Designing a minibinder against ribulose-phosphate 3-epimerase

The binder covers a patch of bacterial ribulose-phosphate 3-epimerase where helices and neighbouring loops display hydrophobic side chains bordered by charged ones. All structures and binding effects described here are computed, not measured.

Target sequence: MGKISPSMMCADFMNLGRVIEIFEKTGVDYLHIDIMDGHYVPNLTFGVDFCKALYENTSIPLDIHLMVEKPLFFAEIFSRFKGSIISFHPEVDYHPIRTIEIIKNSGCRAGIAIDPALPVSNFVHLFPQLDMVCIMTVNPGYSGQKLLPFCIDKIKETAGIVKDKRFNLEIEVDGNVSWKNLPVMMDAGADIFVAGTSSIFADGQDLEEAIKRFKRIIGGTDG

Starting binder, 83 residues: SNIVYTDRQLLIIMRYMAEVEENELLNAFNLFGFTPEEFYEDMQGVKKRMEERGETDSEDYKEVKEFLPDLEEFMKKLKKEKQ

This is the structural model for those sequences.
């Protein structure tokens, strides 16, 4: 049963209350929130205040993606949102096991995001402690990119490792999770889908109906 | 700020702020939900509570003492730029 995590960067900020009502009505599984420090990627997005506003005003759990050069410092602060997924890019962290421990000890679920260029095998020793592994299918921090096709093989590889070793973690995909790519990513073994402008937020669609369509595809159950 | 941080969390944020370039400090404050003035007041509170506990010989106390004048100088620069 697949899970949907809409990218809050893509949401209509002028109508965010209505967007959240639709998400609650349709049973959205996570709110995907990109935190950018301007160093790991050259952009800035949301901060602690935005996460707090959502956390206090909906029961939908947060999916906080730390695109930051100093994951330990950011994990210490953002793990205040108990029950959230907190994920970071481990290649910039000298001690990613330490960061995972801090996240989990704070009452959060720990994840990592793997950059397209990095092999999954670099991080398999982290998997026993993780709740989630995100396979980036585009470069982090930029919208509107096309799928990097070799990342489908990375999803398959990750799914194979998880199944073979019986790890208790979910596989997230983030980047051009489009109507076209969604079935391919599902068949590859992804569990959580970060939905953006190429699917539920695409122009000319009713958001509620787009989410119902997305959930029908990933779950096969339409309640 | 409408976010309540513990003294430990405030020290962590302070250390991050001390490592970023001066021209990036406003963005860093926004990430953690502070104005510079709010953070200055909160860190003065941290310093005072450490003094009340007799922790004035700790490395944490030294760091807070060194940080507060630097932040105050930054805040003065911001006032000048707005005028």
């Amino acid at each position: 049963m697949g899970k949907i995590s809409p990218s809050m960067m893509c949401a209509d900020f002028m109508n965010l209350g209505r967007v959240i009502e639709i998400f609650e009505k349709t049973g959205v599984d996570y709110l995907h929130i990109d935190i950018m420090d301007g160093h790991y990627v050259p952009n800035l997005t949301f901060g602690v205040d935005f996460c707090k506003a959502l956390y206090e005003n909906t029961s939908i759990p947060l999916d906080i993606h730390l695109m930051v050069e100093k994951p330990l410092f950011f994990a210490e602060i953002f793990s205040r949102f108990k029950g959230s997924i907190i994920s970071f890019h481990p290649e910039v962290d000298y001690h990613p096991i330490r960061t995972i421990e801090i996240i989990k000890n704070s009452g959060c679920r720990a994840g990592i995001a793997i950059d397209p260029a990095l092999p999954v095998s670099n991080f398999v020793h982290l998997f026993p402690q993780l709740d989630m592994v995100c396979i980036m299918t585009v470069n982090p921090g930029y919208s509107g990119q096309k799928l990097l096709p070799f990342c489908i093989d990375k999803i398959k590889e990750t799914a194979g490792i998880v199944k073979d070793k019986r790890f208790n973690l979910e596989i997230e995909v983030d980047g051009n999770v489009s109507w076209k790519n969604l079935p391919v990513m599902m068949d590859a073994g992804a569990d959580i889908f970060v939905a953006g402008t190429s699917s539920i937020f695409a122009d000319g669609q009713d958001l509620e109906e787009a989410i119902k369509r997305f959930k029908r595809i990933i779950g096969g159950t339409d309640g | 700020s409408n976010i309540v941080y513990t003294d430990r969390q405030l020290l962590i944020i302070m250390r991050y702020m001390a490592e970023v370039e001066e021209n990036e400090l406003l963005n860093a404050f926004n990430l953690f939900g502070f104005t510079p003035e709010e953070f200055y007041e909160d860190m003065q509170g941290v310093k005072k509570r450490m003094e009340e506990r007799g922790e004035t010989d700790s490395e944490d106390y030294k760091e807070v003492k060194e940080f507060l004048p630097d932040l105050e100088e930054f805040m003065k620069k911001l006032k000048k730029e707005k005028q």

Substitutions are always in the binder, and each mutant is built from and compared with the best design so far.

What does Q9F/I13R/Y16M/F32L do? Binder Gln9 and Ile13 rest on target Ile77, Tyr16 on target Lys70, Phe73 and Phe74, and Phe32 on target Phe74 and Ile77.

Prediction: The mutant is far less likely to bind, by the model, and has no reliable pose. Removing two aromatic rings and bringing charge to a hydrophobic patch may both contribute.

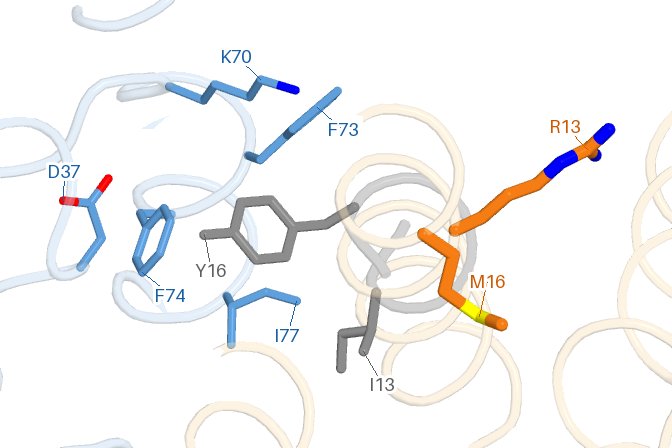
Y16M and I13R, overlaid on the earlier pose near target Phe73, Phe74 and Ile77, with old side chains gray, new ones orange and target residues blue. The close-ups each come from a single predicted structure, whose polar contacts are dashed; the text follows the consensus of the predictions, so the two can differ.

How does Y5E/E24I/N30M/L31M fare? Binder Tyr5 lies against target Ile77 and Arg80, Glu24 hydrogen-bonds to target His39, and Asn30 grazes target Gly47. Binder Leu31 contacts target Asp37 and Phe74, with a backbone hydrogen bond to Val48.

Prediction: The modelled interaction gets much weaker, and the placement is uncertain. Isoleucine cannot make glutamate's hydrogen bond, though that is only one possible cause.

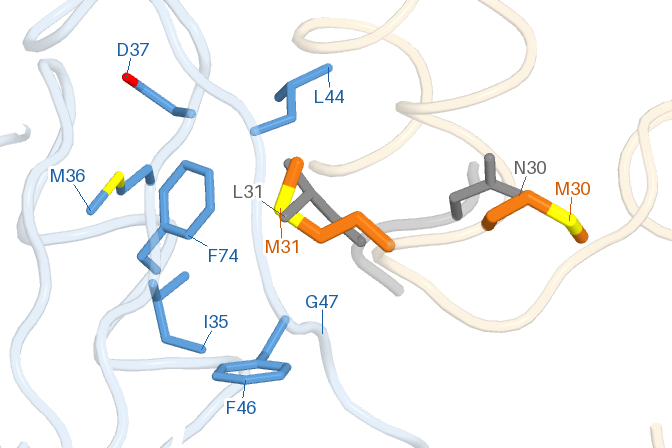
L31M and N30M near target Asp37, Gly47 and Phe74.

What about Q9E alone? Binder Gln9, on the first helix, sits against target Ile77.

Prediction: This is expected to be a much stronger binder, and it becomes the best design so far. Glu9 keeps the Ile77 contact and adds a salt bridge to target Arg80, the likely source of the gain: glutamate has glutamine's shape but a complementary charge. Binder Tyr5 leaves target Ile77 while Ile12 reaches it, and binder Arg15 and Glu19 meet target Phe73.

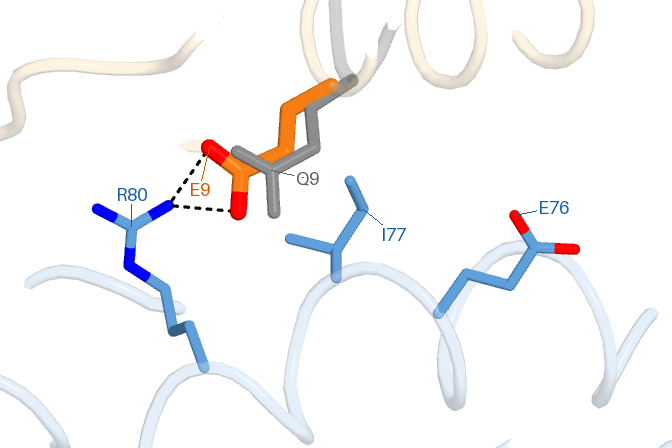
Q9E beside target Glu76, Ile77 and Arg80.

What follows from N2D/Y5R/E24D/N27L? Binder Asn2 brushes target Lys52, Tyr5 leans on target Arg80, Glu24 hydrogen-bonds to target His39, and Asn27 contacts target Leu44.

Prediction: The set is predicted to impair binding severely, leaving no dependable pose. Arg5 might repel target Arg80, and the shorter Asp24 might fall short of target His39.

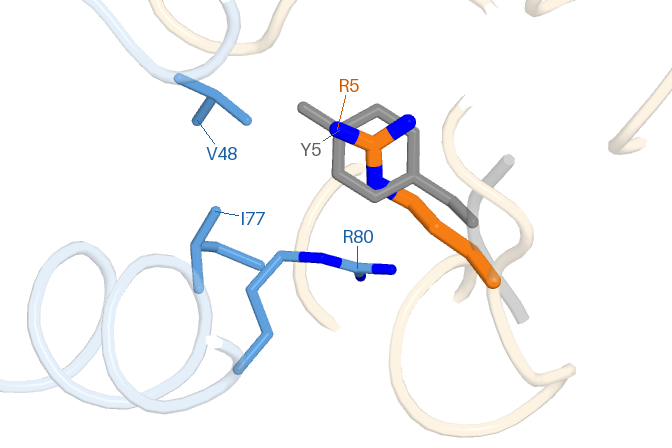
Y5R near target Val48, Ile77 and Arg80.

What happens with I3T/I12V/I13M/Y16Q? Binder Ile3 touches target Val48 and Asp49. Along the first helix, Ile12, Ile13 and Tyr16 together cover target Lys70, Phe73, Phe74, Glu76 and Ile77.

Prediction: A far weaker binder is expected, and its position is unresolved. Polar threonine and glutamine probably cover the hydrophobic surface poorly.

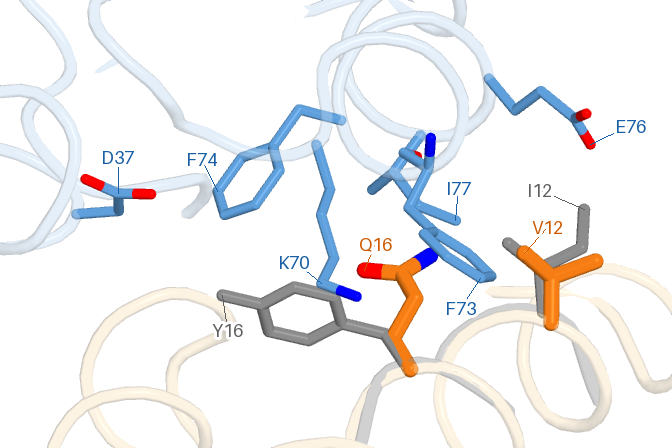
Y16Q and I12V, overlaid on the earlier pose near target Phe73, Phe74 and Ile77.

How does I12V/R15Q compare? Binder Ile12 contacts target Phe73, Glu76 and Ile77, and Arg15 lies on target Phe73.

Prediction: The modelled interaction is essentially unchanged, and the pair is not kept. Val12 retains all of isoleucine's partners, while Gln15 only skims target Phe73, suggesting that arginine's contact matters little.

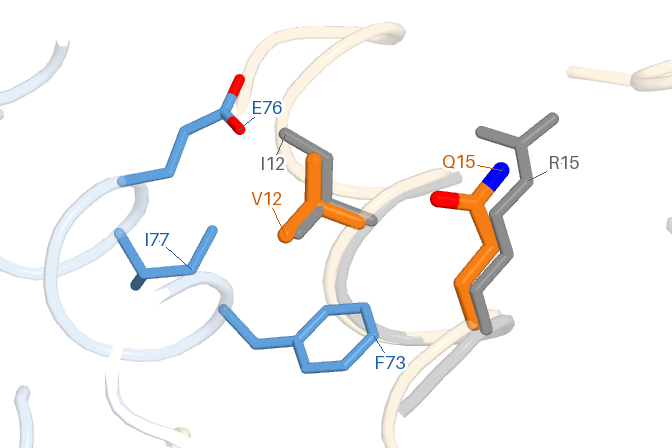
I12V and R15Q beside target Phe73, Glu76 and Ile77.

And I12Q/Y16M? Binder Ile12 spans target Phe73, Glu76 and Ile77, while Tyr16 meets target Lys70, Phe73 and Phe74.

Prediction: By the model, this mutant is much less likely to bind. Gln12 keeps only target Phe73, and Met16 loses target Lys70. Binder Ile13 shifts from target Ile77 to Phe73, which Phe32 also reaches and Arg15 and Glu19 leave. The helix seems to sit differently without its branched and aromatic supports.

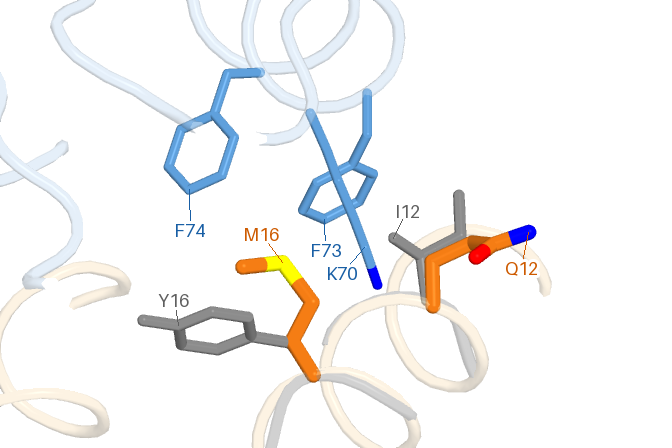
Y16M and I12Q near target Lys70, Phe73 and Phe74, with the old binder overlaid on the new pose.

What is the effect of T56A? Binder Thr56 is in a loop with no lasting target contact.

Prediction: The mutant is about as likely to bind, by the model, and is not adopted. Ala56 also stays clear of the target, which probably explains why.

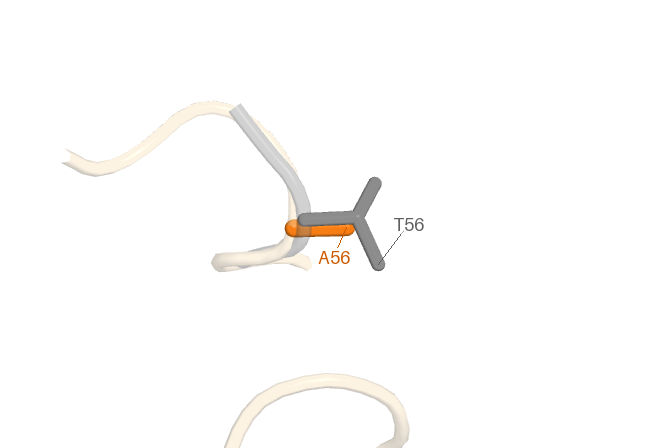
T56A, with no target residue close enough to show.

What comes of Y5D/E9Q? Binder Tyr5 rests on target Arg80, while Glu9 forms a salt bridge with it and touches target Ile77.

Prediction: The modelled interaction gets far weaker. Asp5 now pairs with target Arg80, and Gln9 scarcely reaches Ile77 or Arg80. Binder Val4 loses its backbone hydrogen bond to target Arg80, and Ile3 moves from target Val48 and Asp49 to Lys52, Tyr55 and Arg80. A salt bridge from position 5 apparently cannot replace the original arrangement.

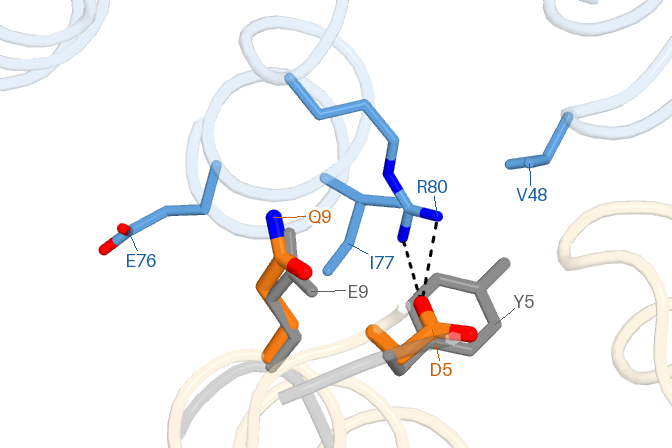
E9Q and Y5D near target Ile77 and Arg80.

Where does I3F/R15H/Y16F/E24G lead? Binder Ile3 contacts target Val48 and Asp49, Arg15 target Phe73, and Tyr16 target Lys70, Phe73 and Phe74. Binder Glu24 hydrogen-bonds to target His39.

Prediction: These substitutions are predicted to impair binding greatly, and no trustworthy pose emerges. Glycine removes a hydrogen-bonding side chain and may loosen the second helix, but the causes cannot be separated.

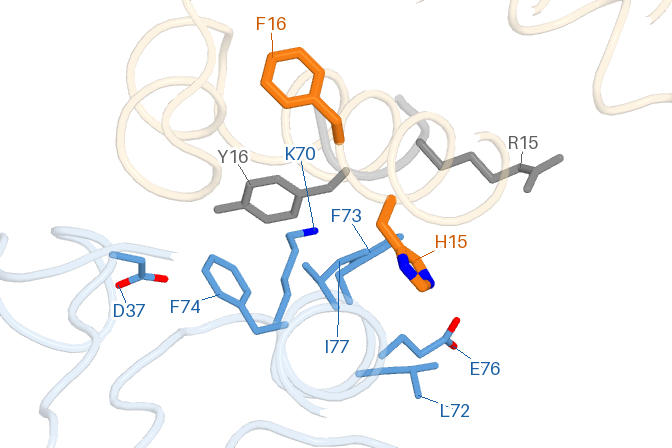
Y16F and R15H, overlaid on the earlier pose near target Lys70, Phe73 and Phe74.

What does I13V/Y16F/E19D/L31M bring? Binder Ile13 touches target Ile77, Tyr16 and Glu19 share target Lys70 and Phe73, and Leu31 meets target Asp37, Val48 and Phe74.

Prediction: The mutant is expected to be a much weaker binder, with its placement in doubt. Each change is conservative, but shorter side chains could loosen the packing and strain the salt bridge from position 19 to target Lys70.

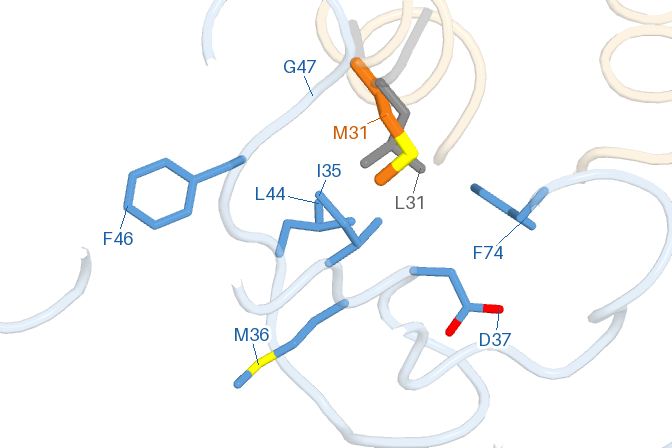
L31M near target Asp37, Leu44 and Phe74.

How about N2Q/V4Q/R8H/Y16I? Binder Asn2 grazes target Lys52, Val4 makes a backbone hydrogen bond to target Arg80, and Arg8 forms a salt bridge with target Glu76. Binder Tyr16 covers target Lys70, Phe73 and Phe74.

Prediction: The modelled interaction weakens sharply. Gln2 and Gln4 preserve the old contacts, but His8 offers target Glu76 only a hydrogen bond, and Ile16 misses target Lys70. Binder Glu19, Glu24 and Leu31 also lose packing. Positions 8 and 16 are the likelier causes.

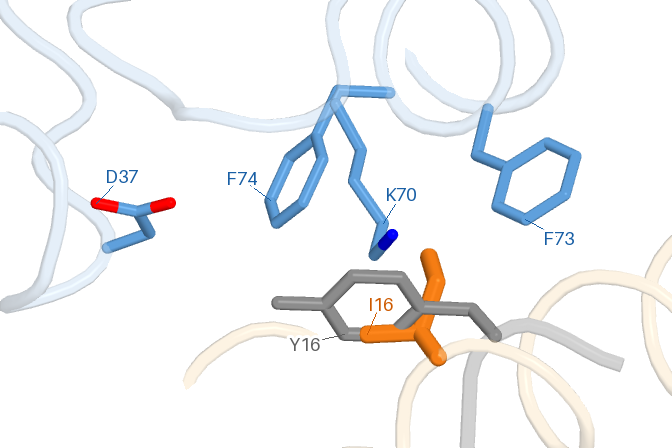
Y16I near target Lys70, Phe73 and Phe74.

What does I12V/R15Q/V20I/F39H do? Binder Ile12 touches target Phe73, Glu76 and Ile77, and Arg15 target Phe73. Val20, in a loop, and Phe39, on the third helix, have no regular target partner.

Prediction: The combination is predicted to improve binding and is carried forward. Val12 keeps its contacts, Gln15 skims target Phe73, Ile20 just reaches target Lys70, and His39 stays off the target. Since I12V/R15Q alone was neutral, V20I or F39H probably contributes, though the contacts hardly explain how.

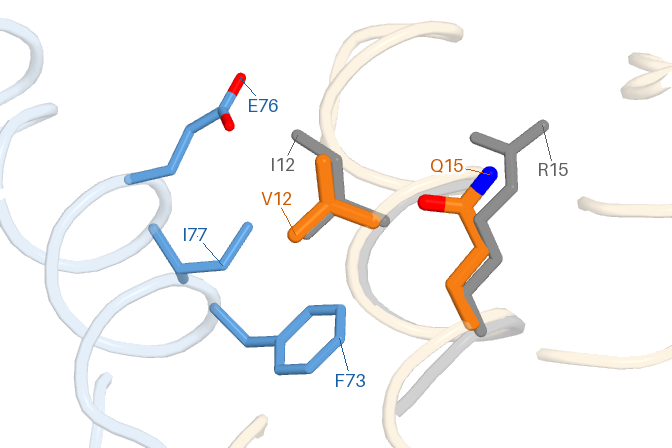
I12V and R15Q next to target Phe73, Glu76 and Ile77.

What happens with V12I/Y16A/L31F/F32G? Binder Val12 lies on target Phe73, Glu76 and Ile77. Tyr16, Leu31 and Phe32 all converge on target Phe74.

Prediction: Binding becomes far less likely, by the model, with no convincing pose. Alanine and glycine strip away two rings around target Phe74, and the bulkier Phe31 may fit badly.

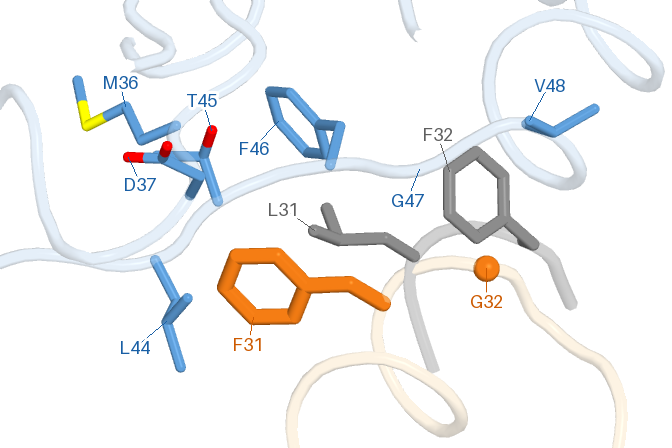
L31F and F32G, overlaid on the earlier pose near target Asp37, Leu44 and Val48.

How does N30V/F34L turn out? Neither binder Asn30, on the second helix, nor Phe34, in the following loop, holds a persistent target contact.

Prediction: The modelled interaction gets stronger, making this the best design so far. Neither new residue engages the target steadily, but binder Leu31 gains contact with target Leu44. The pair may act indirectly by adjusting how the helix sits.

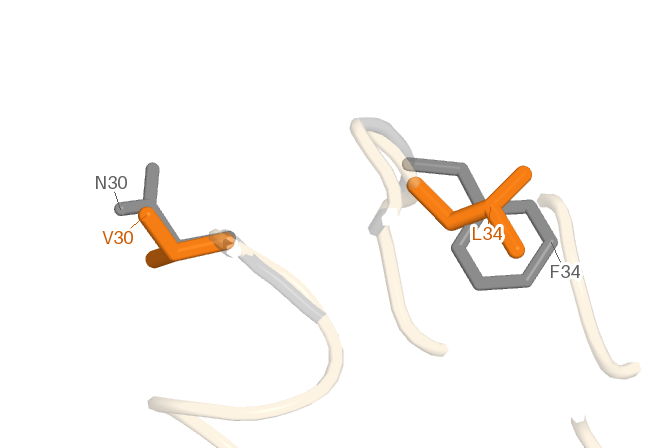
N30V and F34L, with no target residue close enough to show.

What of I3F/V12I/Q15H/K77R? Binder Ile3 contacts target Val48, Asp49 and Lys52, and Val12 target Phe73, Glu76 and Ile77. Binder Gln15 brushes target Phe73, while Lys77 has no stable partner on the target.

Prediction: A much weaker binder is expected. Phe3 trades target Asp49 for Arg80, Ile12 keeps valine's partners, His15 settles on target Phe73, and Arg77 stays off the target. The ring at position 3 may disturb the binder's opening loop, though nothing isolates it.

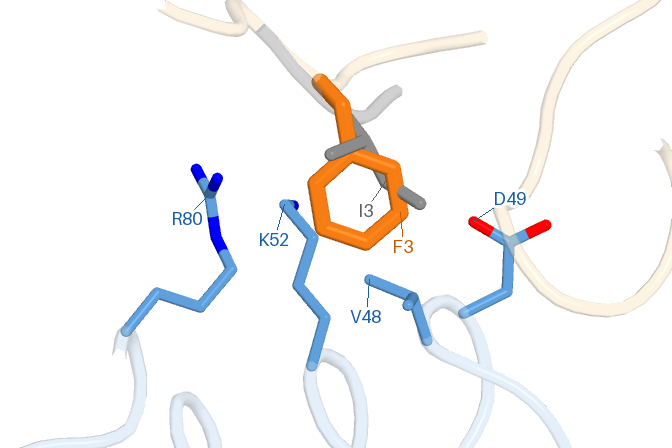
I3F near target Val48, Asp49, Lys52 and Arg80.

The best design overall carries Q9E/I12V/R15Q/V20I/N30V/F34L/F39H. It is expected to be a far stronger binder than the start, and its interface is modelled with confidence.

Final sequence: SNIVYTDRELLVIMQYMAEIEENELLNAFVLFGLTPEEHYEDMQGVKKRMEERGETDSEDYKEVKEFLPDLEEFMKKLKKEKQ

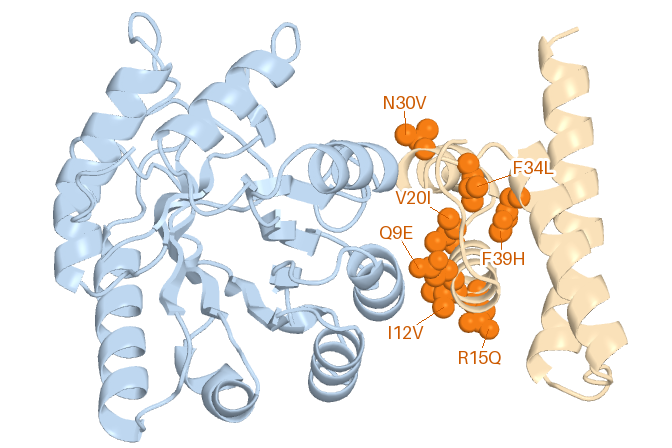
The final complex, with the target pale blue, the binder pale orange and side chains that differ from the start as orange spheres.

What does this target want from a binder? The predictions favor hydrophobic cover for target Phe73, Phe74 and Ile77, supplied by binder valine or isoleucine at 12, Ile13, Tyr16, Leu31 and Phe32. Around that core they favor complementary charges: most clearly binder Glu9 for target Arg80, alongside Arg8 for target Glu76 and Glu19 for target Lys70. At the edges, binder Ile3 rests on target Val48, Tyr5 rests on target Arg80, and Glu24 hydrogen-bonds to target His39.

The predictions argue against polar or much smaller residues in the core and against moving the acid from position 9 to 5. Every mutant replacing binder Ile3, Tyr5, Tyr16 or Leu31 is predicted to bind far more weakly, though none of these was changed alone. Positions bordering the interface, such as 20, 30 and 34, appear to offer more room for gains.